Scientist: The target is 5-hydroxyisourate hydrolase: MGRLTTHVLDTAAGTPGKGMSVTLHKIVDNRRETLKTVVTNHDGRCDQPLLEGADFAVGVYELEFAAGDYFRAQGTQLPEPAFLDVVPLRFGIADVNAHYHVPLLVSPWSYSTYRGS

The starting antibody Fv is: VH: QVQLVQSGAEVKKPGSSVKVSCKASGYTSTFVIISWVRQAPGQGLEYLGYILDFIPPANYNEKFKGRVTITADKSTSTAYMELSSLRSEDTAVYYCARTDFKKKKITPLDVWGQGTMVTVSS VL: DVVMTQSPLSLPVTLGQPASISCRSSQSLQVSPGNAYLNWFQQRPGQSPRRLIYKLSNLDSGVPDRFSGSGSGTDFTLKISRVEAEDVGVYYCMQTLTPIYTFGQGTKLEIK

Predicted starting complex, target first:
């Protein structure tokens, strides 16, 4: 059975991204429908999958990562406005039997993602 | 302890390619960046790029756009760096180094391979 | 890209005397007080680089306490309180604010 997970890696500090707010949306008729907001744990992960079981369905989704707030809480000096403040990752789930791992590698000026499993 | 073991020295002609390997031993399941850094004789360190978890895509220094390819084989915990269209200025020692994202310790480039000398000469 | 500039590039020193290496970044590397996205590496002749200091001032395991790192914002310093023969080599600062990481040019420490 499929599930949606994420993992925040702070590439500037070389540590897990503990304490980052992550908001999951489903995209319905080109509108965001917010499903949940969670905070990453000490490993930079969510304590539960973002979607699993009956809630894990085909569709278009978006994760929003509050990177600016995270780095400000670290004490990092950021410009105003910050280059990366809220980092959006929009993606599709097409296979309900697959595990979708959508991590964020992030620093104040750069981010990347990939689909893991 | 974690070790990074690189492939042996290579002598190459201009215009050819080289592929250097970096095998991580004692390490299989933790999120890890393998970085590639080079050092020309008598010169400083230059960062080439990196790959996360031995899974594409890699990320590259723009200076080497189109010439550097970083790949990996997750099943063997081995990263590769290939440099194409070699020039004499590419003569350098090529290092791999790791960053391990463990929650208790900050680890940017805390373990380095032994280095691989690549000599480009006609 | 974050440009890292070291000075001096060559540092001859008498055994037992202090040494100081400066590193300046083109952008602030500041984190909380006492922390920055700044690391120091030592490369002894014929060896791979070795990390000495991470996140501004934290000594790696096995690094003698005669080494110290300090600074803030864009200006950083590596100090060796009493230089020993084993300290010969090249020292690099490196920023981690942005991947791709960048190094200073290196400072070659030699015994007079």
């Amino acid at each position: 059975m499929g599930r949606l997970t994420t993992h925040v890696l702070d590439t500037a500090a070389g540590t897990p991204g503990k304490g980052m707010s992550v908001t999951l949306h489903k995209i319905v008729d080109n509108r965001r429908e917010t499903l949940k907001t969670v905070v990453t744990n000490h490993d930079g992960r969510c304590d539960q999958p973002l979607l699993e079981g009956a809630d894990f369905a085909v569709g278009v989704y978006e994760l929003e990562f509050a990177a600016g707030d995270y780095f400000r809480a670290q004490g990092t000096q950021l410009p105003e406005p910050a280059f990366l403040d809220v980092v959006p990752l929009r993606f599709g789930i097409a296979d309900v039997n697959a595990h979708y791992h959508v991590p964020l590698l992030v620093s104040p000026w750069s981010y990347s993602t990939y689909r893991g499993s | 302890q974690v070790q990074l073991v690189q492939s042996g020295a290579e002598v190459k002609k201009p215009g050819s390619s080289v592929k250097v390997s970096c095998k991580a031993s004692g390490y299989t399941s933790t999120f890890v960046i393998i970085s590639w850094v080079r050092q020309a004789p008598g010169q400083g360190l230059e960062y080439l790029g990196y790959i996360l978890d031995f899974i594409p895509p890699a990320n590259y220094n723009e200076k080497f756009k189109g010439r550097v390819t970083i790949t990996a084989d997750k099943s063997t915990s081995t990263a590769y760096m290939e440099l194409s269209s070699l020039r004499s200025e590419d003569t350098a020692v090529y290092y791999c180094a790791r960053t391990d994202f463990k929650k208790k310790k900050i680890t940017p480039l805390d373990v380095w391979g032994q280095g691989t000398m690549v000599t480009v000469s006609s | 890209d974050v440009v890292m500039t070291q000075s001096p590039l060559s540092l001859p020193v008498t055994l037992g005397q202090p040494a100081s290496i400066s590193c300046r970044s083109s952008q602030s590397l500041q984190v909380s007080p006492g922390n920055a996205y700044l690391n120091w590496f030592q490369q002894r002749p014929g060896q791979s680089p070795r990390r000495l200091i991470y996140k501004l001032s934290n000594l790696d395991s096995g690094v003698p306490d005669r080494f110290s790192g300090s600074g803030s914002g864009t200006d950083f310093t590596l100090k060796i309180s009493r230089v020993e023969a084993e300290d010969v080599g090249v020292y690099y600062c490196m920023q981690t604010l942005t991947p791709i990481y960048t190094f200073g040019q290196g400072t070659k420490l030699e015994i007079k």

Where does it sit?

Colleague: The heavy chain covers target Leu9, Leu105 and Tyr114, while the light chain meets the loops around Ala12, Thr76 and Trp109. Binder residues carry H: or L:, target residues have no prefix, and numbering is sequential along each chain. All structures and binding changes here are computed predictions, not observations.

Scientist: H:Phe31 rests against His7, Leu9 and Arg45. Would switching to H:F31N improve our design?

Colleague: No, it is a predicted setback, with no reliable pose. Asparagine probably gives up the ring's packing without offering anything in return.

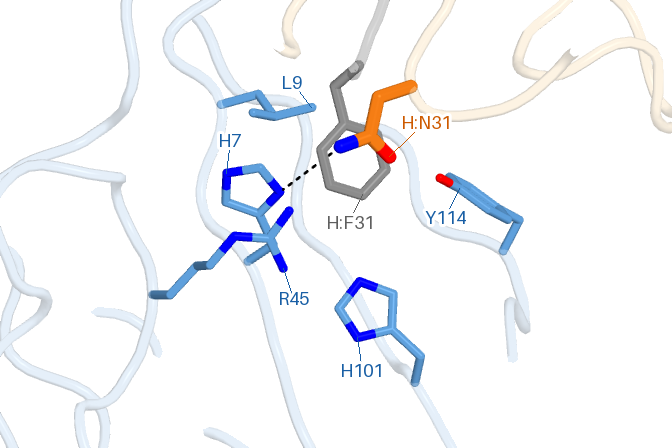
H:F31N near His7, Leu9 and Arg45, with the old side chain gray, the new one orange and target residues blue. Each close-up shows one of several predicted models, with close polar atoms joined by dashes; some don't hold up in repeat predictions, and the text doesn't count them.

Scientist: L:Pro99 touches Ser107 and Ser110. Does the antibody bind better with L:P99I?

Colleague: Yes, predicted binding improves, making this the best design so far. Isoleucine contacts Thr11, Leu105, Ser110 and Tyr111, and its backbone hydrogen-bonds to Ser110. Both its reach and its backbone NH, which proline lacks, may help.

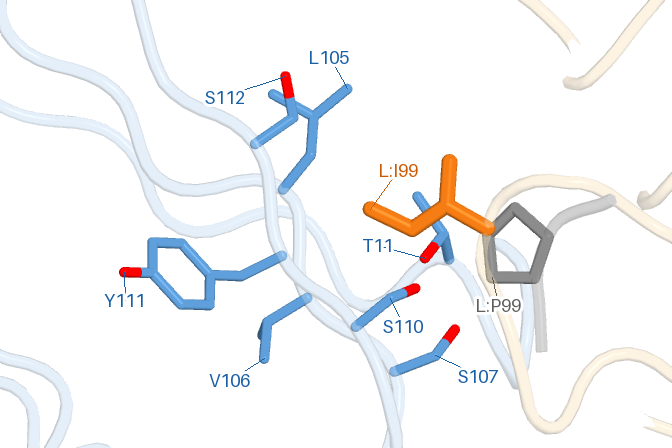
L:P99I beside Thr11, Leu105, Ser110 and Tyr111.

Scientist: H:Leu52 contacts Leu9, Leu105 and Tyr114, L:Ser32 grazes Gln74 and Gly75, and L:Thr98 skims the Trp109 loop. What does H:L52W/L:S32K/L:T98V do to binding?

Colleague: Predicted binding holds steady, so we leave this mutant aside. Tryptophan also reaches Pro103, Leu104 and Thr113, lysine makes a backbone hydrogen bond with Gly75, and valine meets Trp109. Losses elsewhere, including a hydrogen bond to Ser112, may cancel these gains.

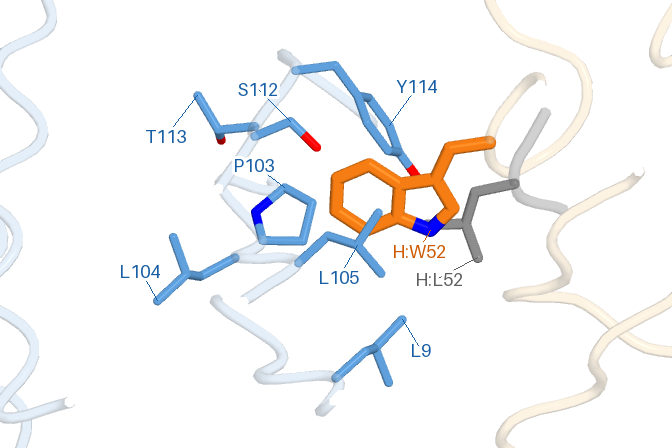
H:L52W among Leu9, Pro103, Leu105 and Tyr114.

Scientist: H:Pro56 brushes Tyr114, and H:Thr107 hydrogen-bonds to the Gly14 backbone. Would H:P56Y/H:T107G be a step up?

Colleague: Yes, a predicted improvement, and both substitutions stay. Tyrosine lies against Tyr114 and Gly116, while glycine gives up the hydrogen bond. Added aromatic packing could explain it, though neither substitution is assessed alone.

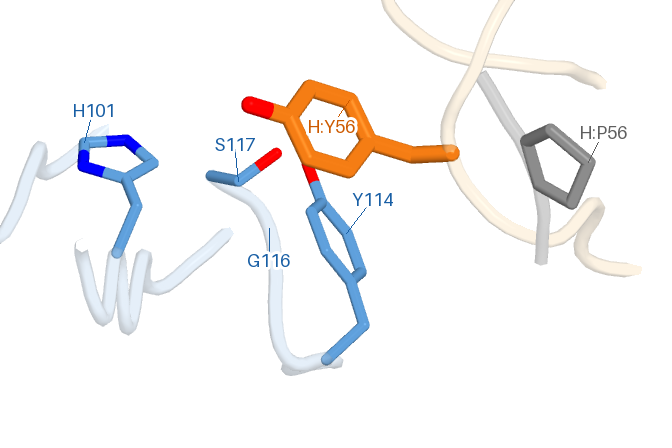
H:P56Y beside Tyr114 and Gly116.

Scientist: H:Tyr50 leans on Leu105, L:Gln27 grazes Trp109, and L:Thr96 touches Ala12 and hydrogen-bonds to its backbone. Is binding better with H:Y50I/L:Q27I/L:T96Y?

Colleague: No, it is predicted to be far worse, and no dependable pose emerges. Tyrosine may be too bulky beside Ala12, or the ring against Leu105 may be missed.

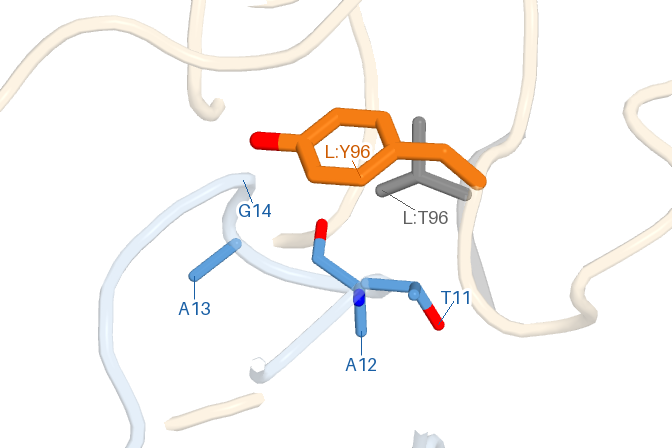
L:T96Y laid onto the earlier design's pose, near Thr11 through Gly14.

Scientist: H:Thr99 just reaches Gly14, while L:Leu97 contacts Pro108 and Trp109 and bonds to Ser107 through its backbone. How does H:T99N/L:L97N affect binding?

Colleague: Nothing notable changes in the prediction, so neither is kept. H:Asn99 remains peripheral, and L:Asn97 touches Trp109 and pairs with its backbone. That backbone bond may make up for the lost contacts.

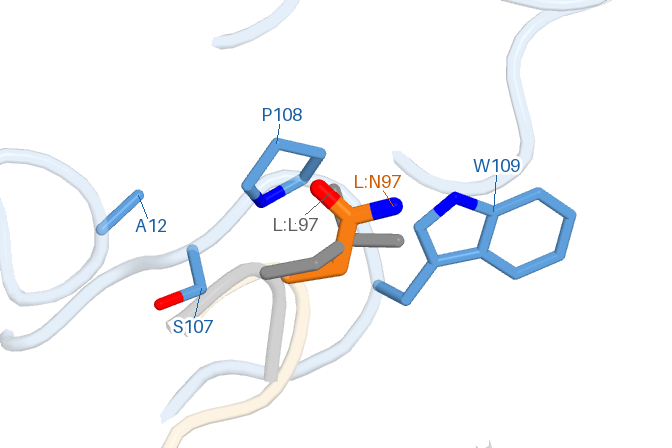
L:L97N beside Ser107, Pro108 and Trp109.

Scientist: H:Phe31 now touches His7 and Arg45, and H:Ile106 touches Thr15. Would H:F31D/H:I106V improve on the best design so far?

Colleague: Yes, the model ranks it higher, and both carry forward. Aspartate forms a salt bridge with Arg45, while valine has no lasting contact. The charge plausibly repays the lost ring as neutral asparagine cannot, although valine's share is unknown.

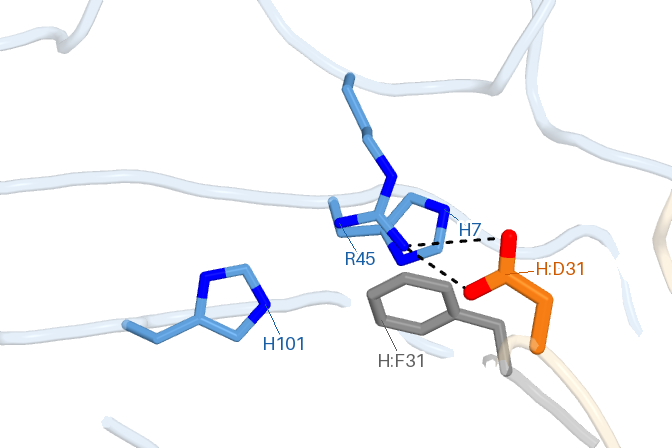
H:F31D near His7 and Arg45.

Scientist: H:Gly107 lightly touches Ala13 and Gly14. Does H:G107Y bind better?

Colleague: No, predicted binding is worse, so glycine stays. Tyrosine does settle against Ala13, and the contacts don't explain the decline. Perhaps this loop needs a small or flexible residue.

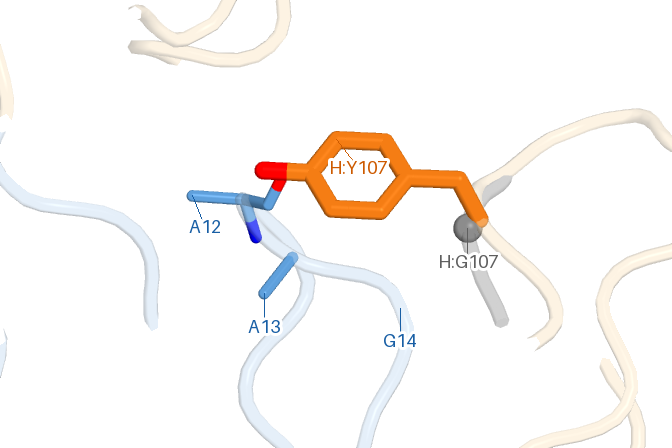
H:G107Y beside Ala12, Ala13 and Gly14.

Scientist: H:Phe101 nestles among Leu9, Thr11, Gly14 and Thr15. What does H:F101Y do?

Colleague: It greatly weakens predicted binding. The ring keeps Leu9 and Thr15 but trades Thr11 and Gly14 for His7. The H:Asp31 salt bridge disappears, and H:Lys102 comes near the similarly charged Arg45. The added hydroxyl seems to fit poorly, disturbing its surroundings.

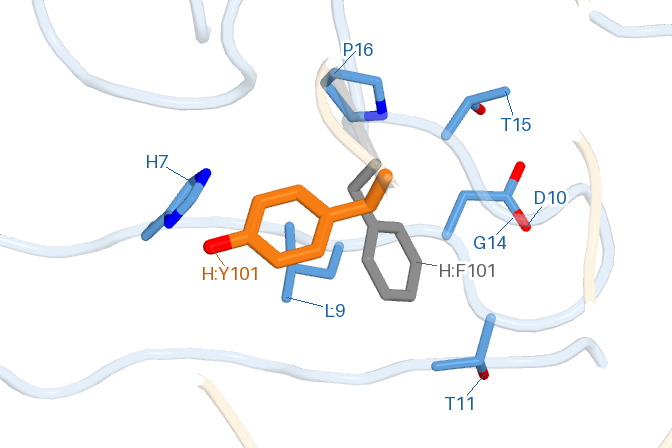
H:F101Y among His7, Leu9, Thr11, Gly14 and Thr15.

Scientist: H:Ile33 skims Thr11 and Leu105, H:Tyr50 contacts Leu105, and L:Thr96 hydrogen-bonds to Ala12 and Ser107. Would adopting H:I33V/H:Y50I/L:T96E help?

Colleague: No, it is a large predicted setback, without a trustworthy pose. Glutamate may be too long and charged for the space by Ala12. Both mutants that replace L:Thr96 also carry H:Y50I, however, so either position could be responsible.

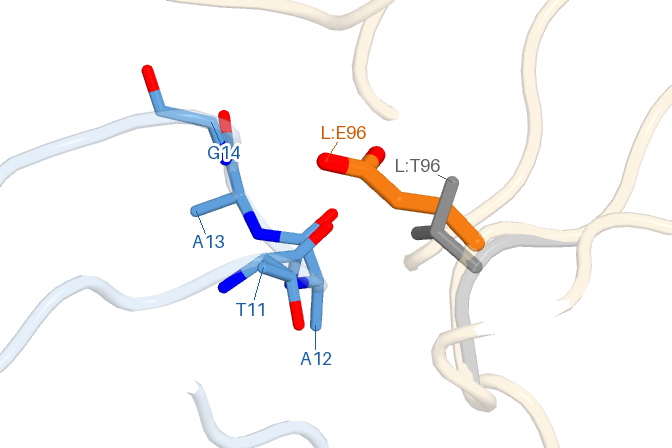
L:T96E laid onto the earlier design's pose, near Thr11 through Gly14.

Scientist: H:Ile33 still skims Thr11 and Leu105, L:Val31 contacts Gly75 and Thr76, and L:Tyr101 hydrogen-bonds to the Thr11 backbone. Is binding better with H:I33D/L:V31T/L:Y101L?

Colleague: No, it is computed to be much worse. Threonine keeps only Thr76, neither aspartate nor leucine holds a contact, and L:Ile99 loses its bond to Ser110. Lost hydrogen bonds and a charge near nonpolar Leu105 could both contribute.

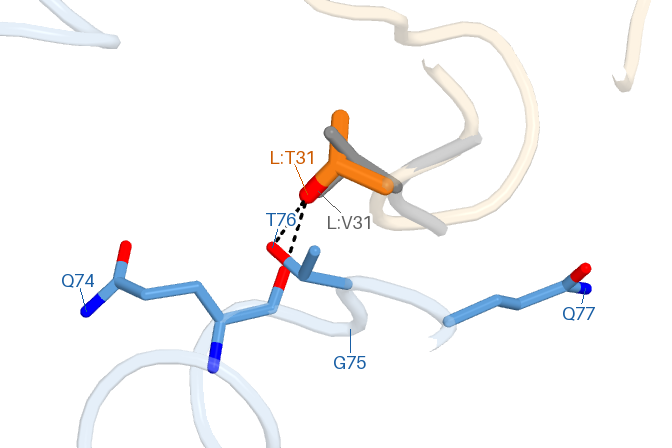
L:V31T beside Gly75 and Thr76.

Scientist: L:Leu97 lies against Pro108 and Trp109, sharing a backbone hydrogen bond with the latter. What does L:L97P do to binding?

Colleague: It is expected to hold steady, and leucine stays. Proline retains Pro108 and the backbone bond. As with asparagine, the main chain appears to matter more than the side chain.

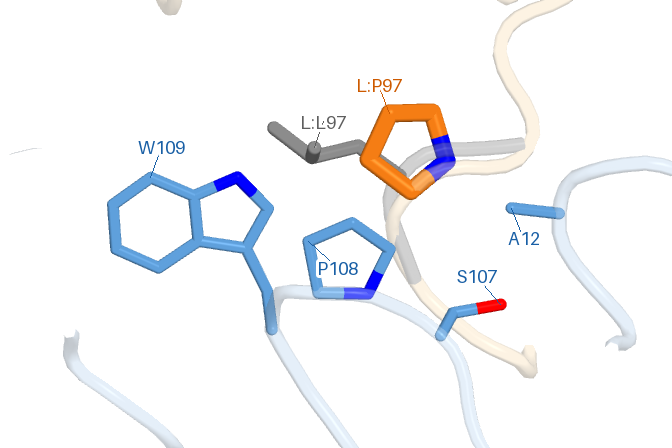
L:L97P beside Pro108 and Trp109.

Scientist: H:Val106 has no stable contact, and L:Ser32 pairs with the Gly75 backbone. L:Ile99 touches Thr11, Val106 and Ser110 through Ser112. Would moving to H:V106G/L:S32N/L:I99L be an improvement?

Colleague: Yes, by prediction, and all three are kept. Glycine stays out of contact, while asparagine keeps the backbone bond and adds packing against Gly75. Leucine exchanges Thr11 for Leu105 and Ser107, preserving the backbone bond to Ser110. It may fit these strands better, but the credit cannot be divided.

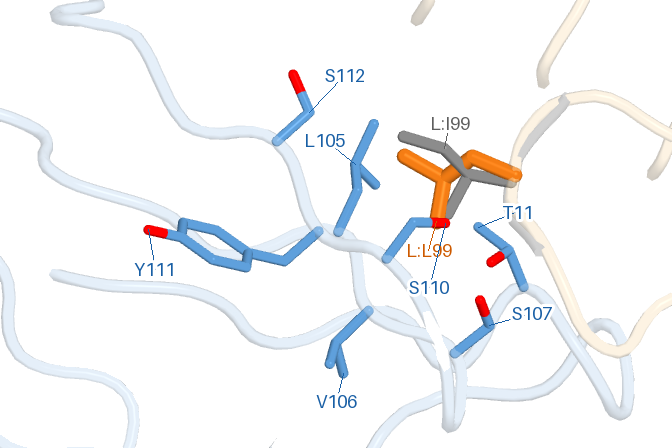
L:I99L beside Leu105 through Ser107 and Ser110 through Ser112.

Scientist: H:Leu52 touches Leu9, Leu105 and Tyr114, and H:Phe101 touches Leu9, Thr11, Gly14 and Thr15. Does H:L52D/H:F101L bind better?

Colleague: No, far worse in the model. Aspartate touches and hydrogen-bonds to Tyr114 but abandons both target leucines, while H:Leu101 loses Thr11. Together they probably leave the hydrophobic patch poorly covered.

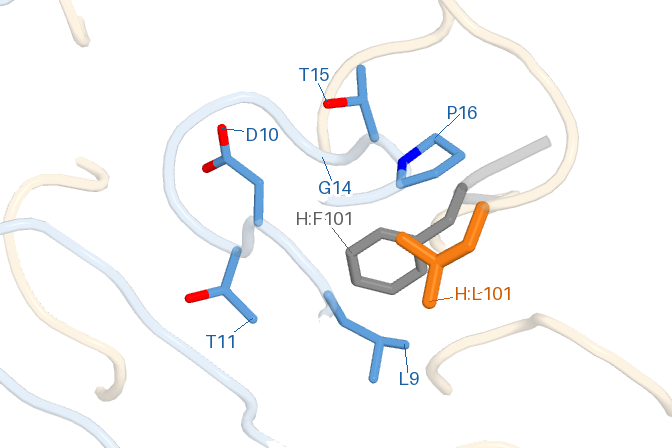
H:F101L among Leu9, Thr11, Gly14 and Thr15.

Scientist: Starting from those same H:Phe101 contacts, what does H:F101D do?

Colleague: It sharply weakens predicted binding. Aspartate retains only Leu9 and Thr15, and H:Pro108 loses Ala13 and Gly14. A short, charged side chain likely fills the space badly and is costly to bury.

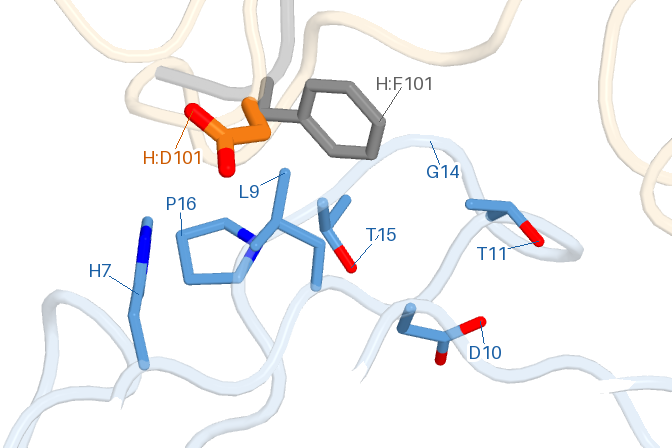
H:F101D among Leu9, Thr11, Gly14 and Thr15.

Scientist: Which design is best overall?

Colleague: The one carrying H:F31D/H:P56Y/H:I106G/H:T107G/L:S32N/L:P99L relative to the start. Its interface is confidently modelled, and its predicted binding is far better than the starting antibody's.

Its sequence is: VH: QVQLVQSGAEVKKPGSSVKVSCKASGYTSTDVIISWVRQAPGQGLEYLGYILDFIYPANYNEKFKGRVTITADKSTSTAYMELSSLRSEDTAVYYCARTDFKKKKGGPLDVWGQGTMVTVSS VL: DVVMTQSPLSLPVTLGQPASISCRSSQSLQVNPGNAYLNWFQQRPGQSPRRLIYKLSNLDSGVPDRFSGSGSGTDFTLKISRVEAEDVGVYYCMQTLTLIYTFGQGTKLEIK

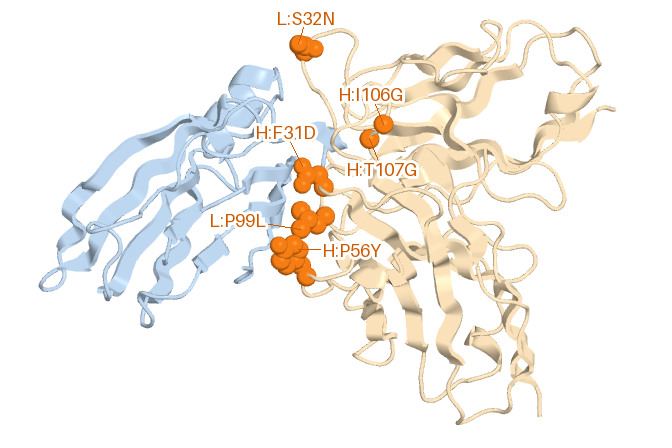
The final complex, with the target pale blue, the binder pale orange and side chains that differ from the start as orange spheres.

Scientist: So what does this target want from a binder?

Colleague: The predictions favor nonpolar cover over Leu9, Leu105 and Tyr114. Phenylalanine at H:101 is the clearest preference, since even tyrosine fares much worse. H:Tyr50, H:Leu52 and H:Tyr56 complete that surface, though their support comes from combined substitutions. At L:99, a branched aliphatic residue with its backbone bonded to Ser110 is favored over proline.

Around this core, the predictions favor aspartate at H:31 facing Arg45, glycine at H:107, and keeping L:Thr96 and L:Tyr101 to hydrogen-bond with the Ala12 and Thr11 backbones. L:97 tolerates different side chains while its backbone stays engaged. The things to avoid appear to be charge in the hydrophobic patch, bulk beside Ala12 through Gly14, and a neutral amide at H:31.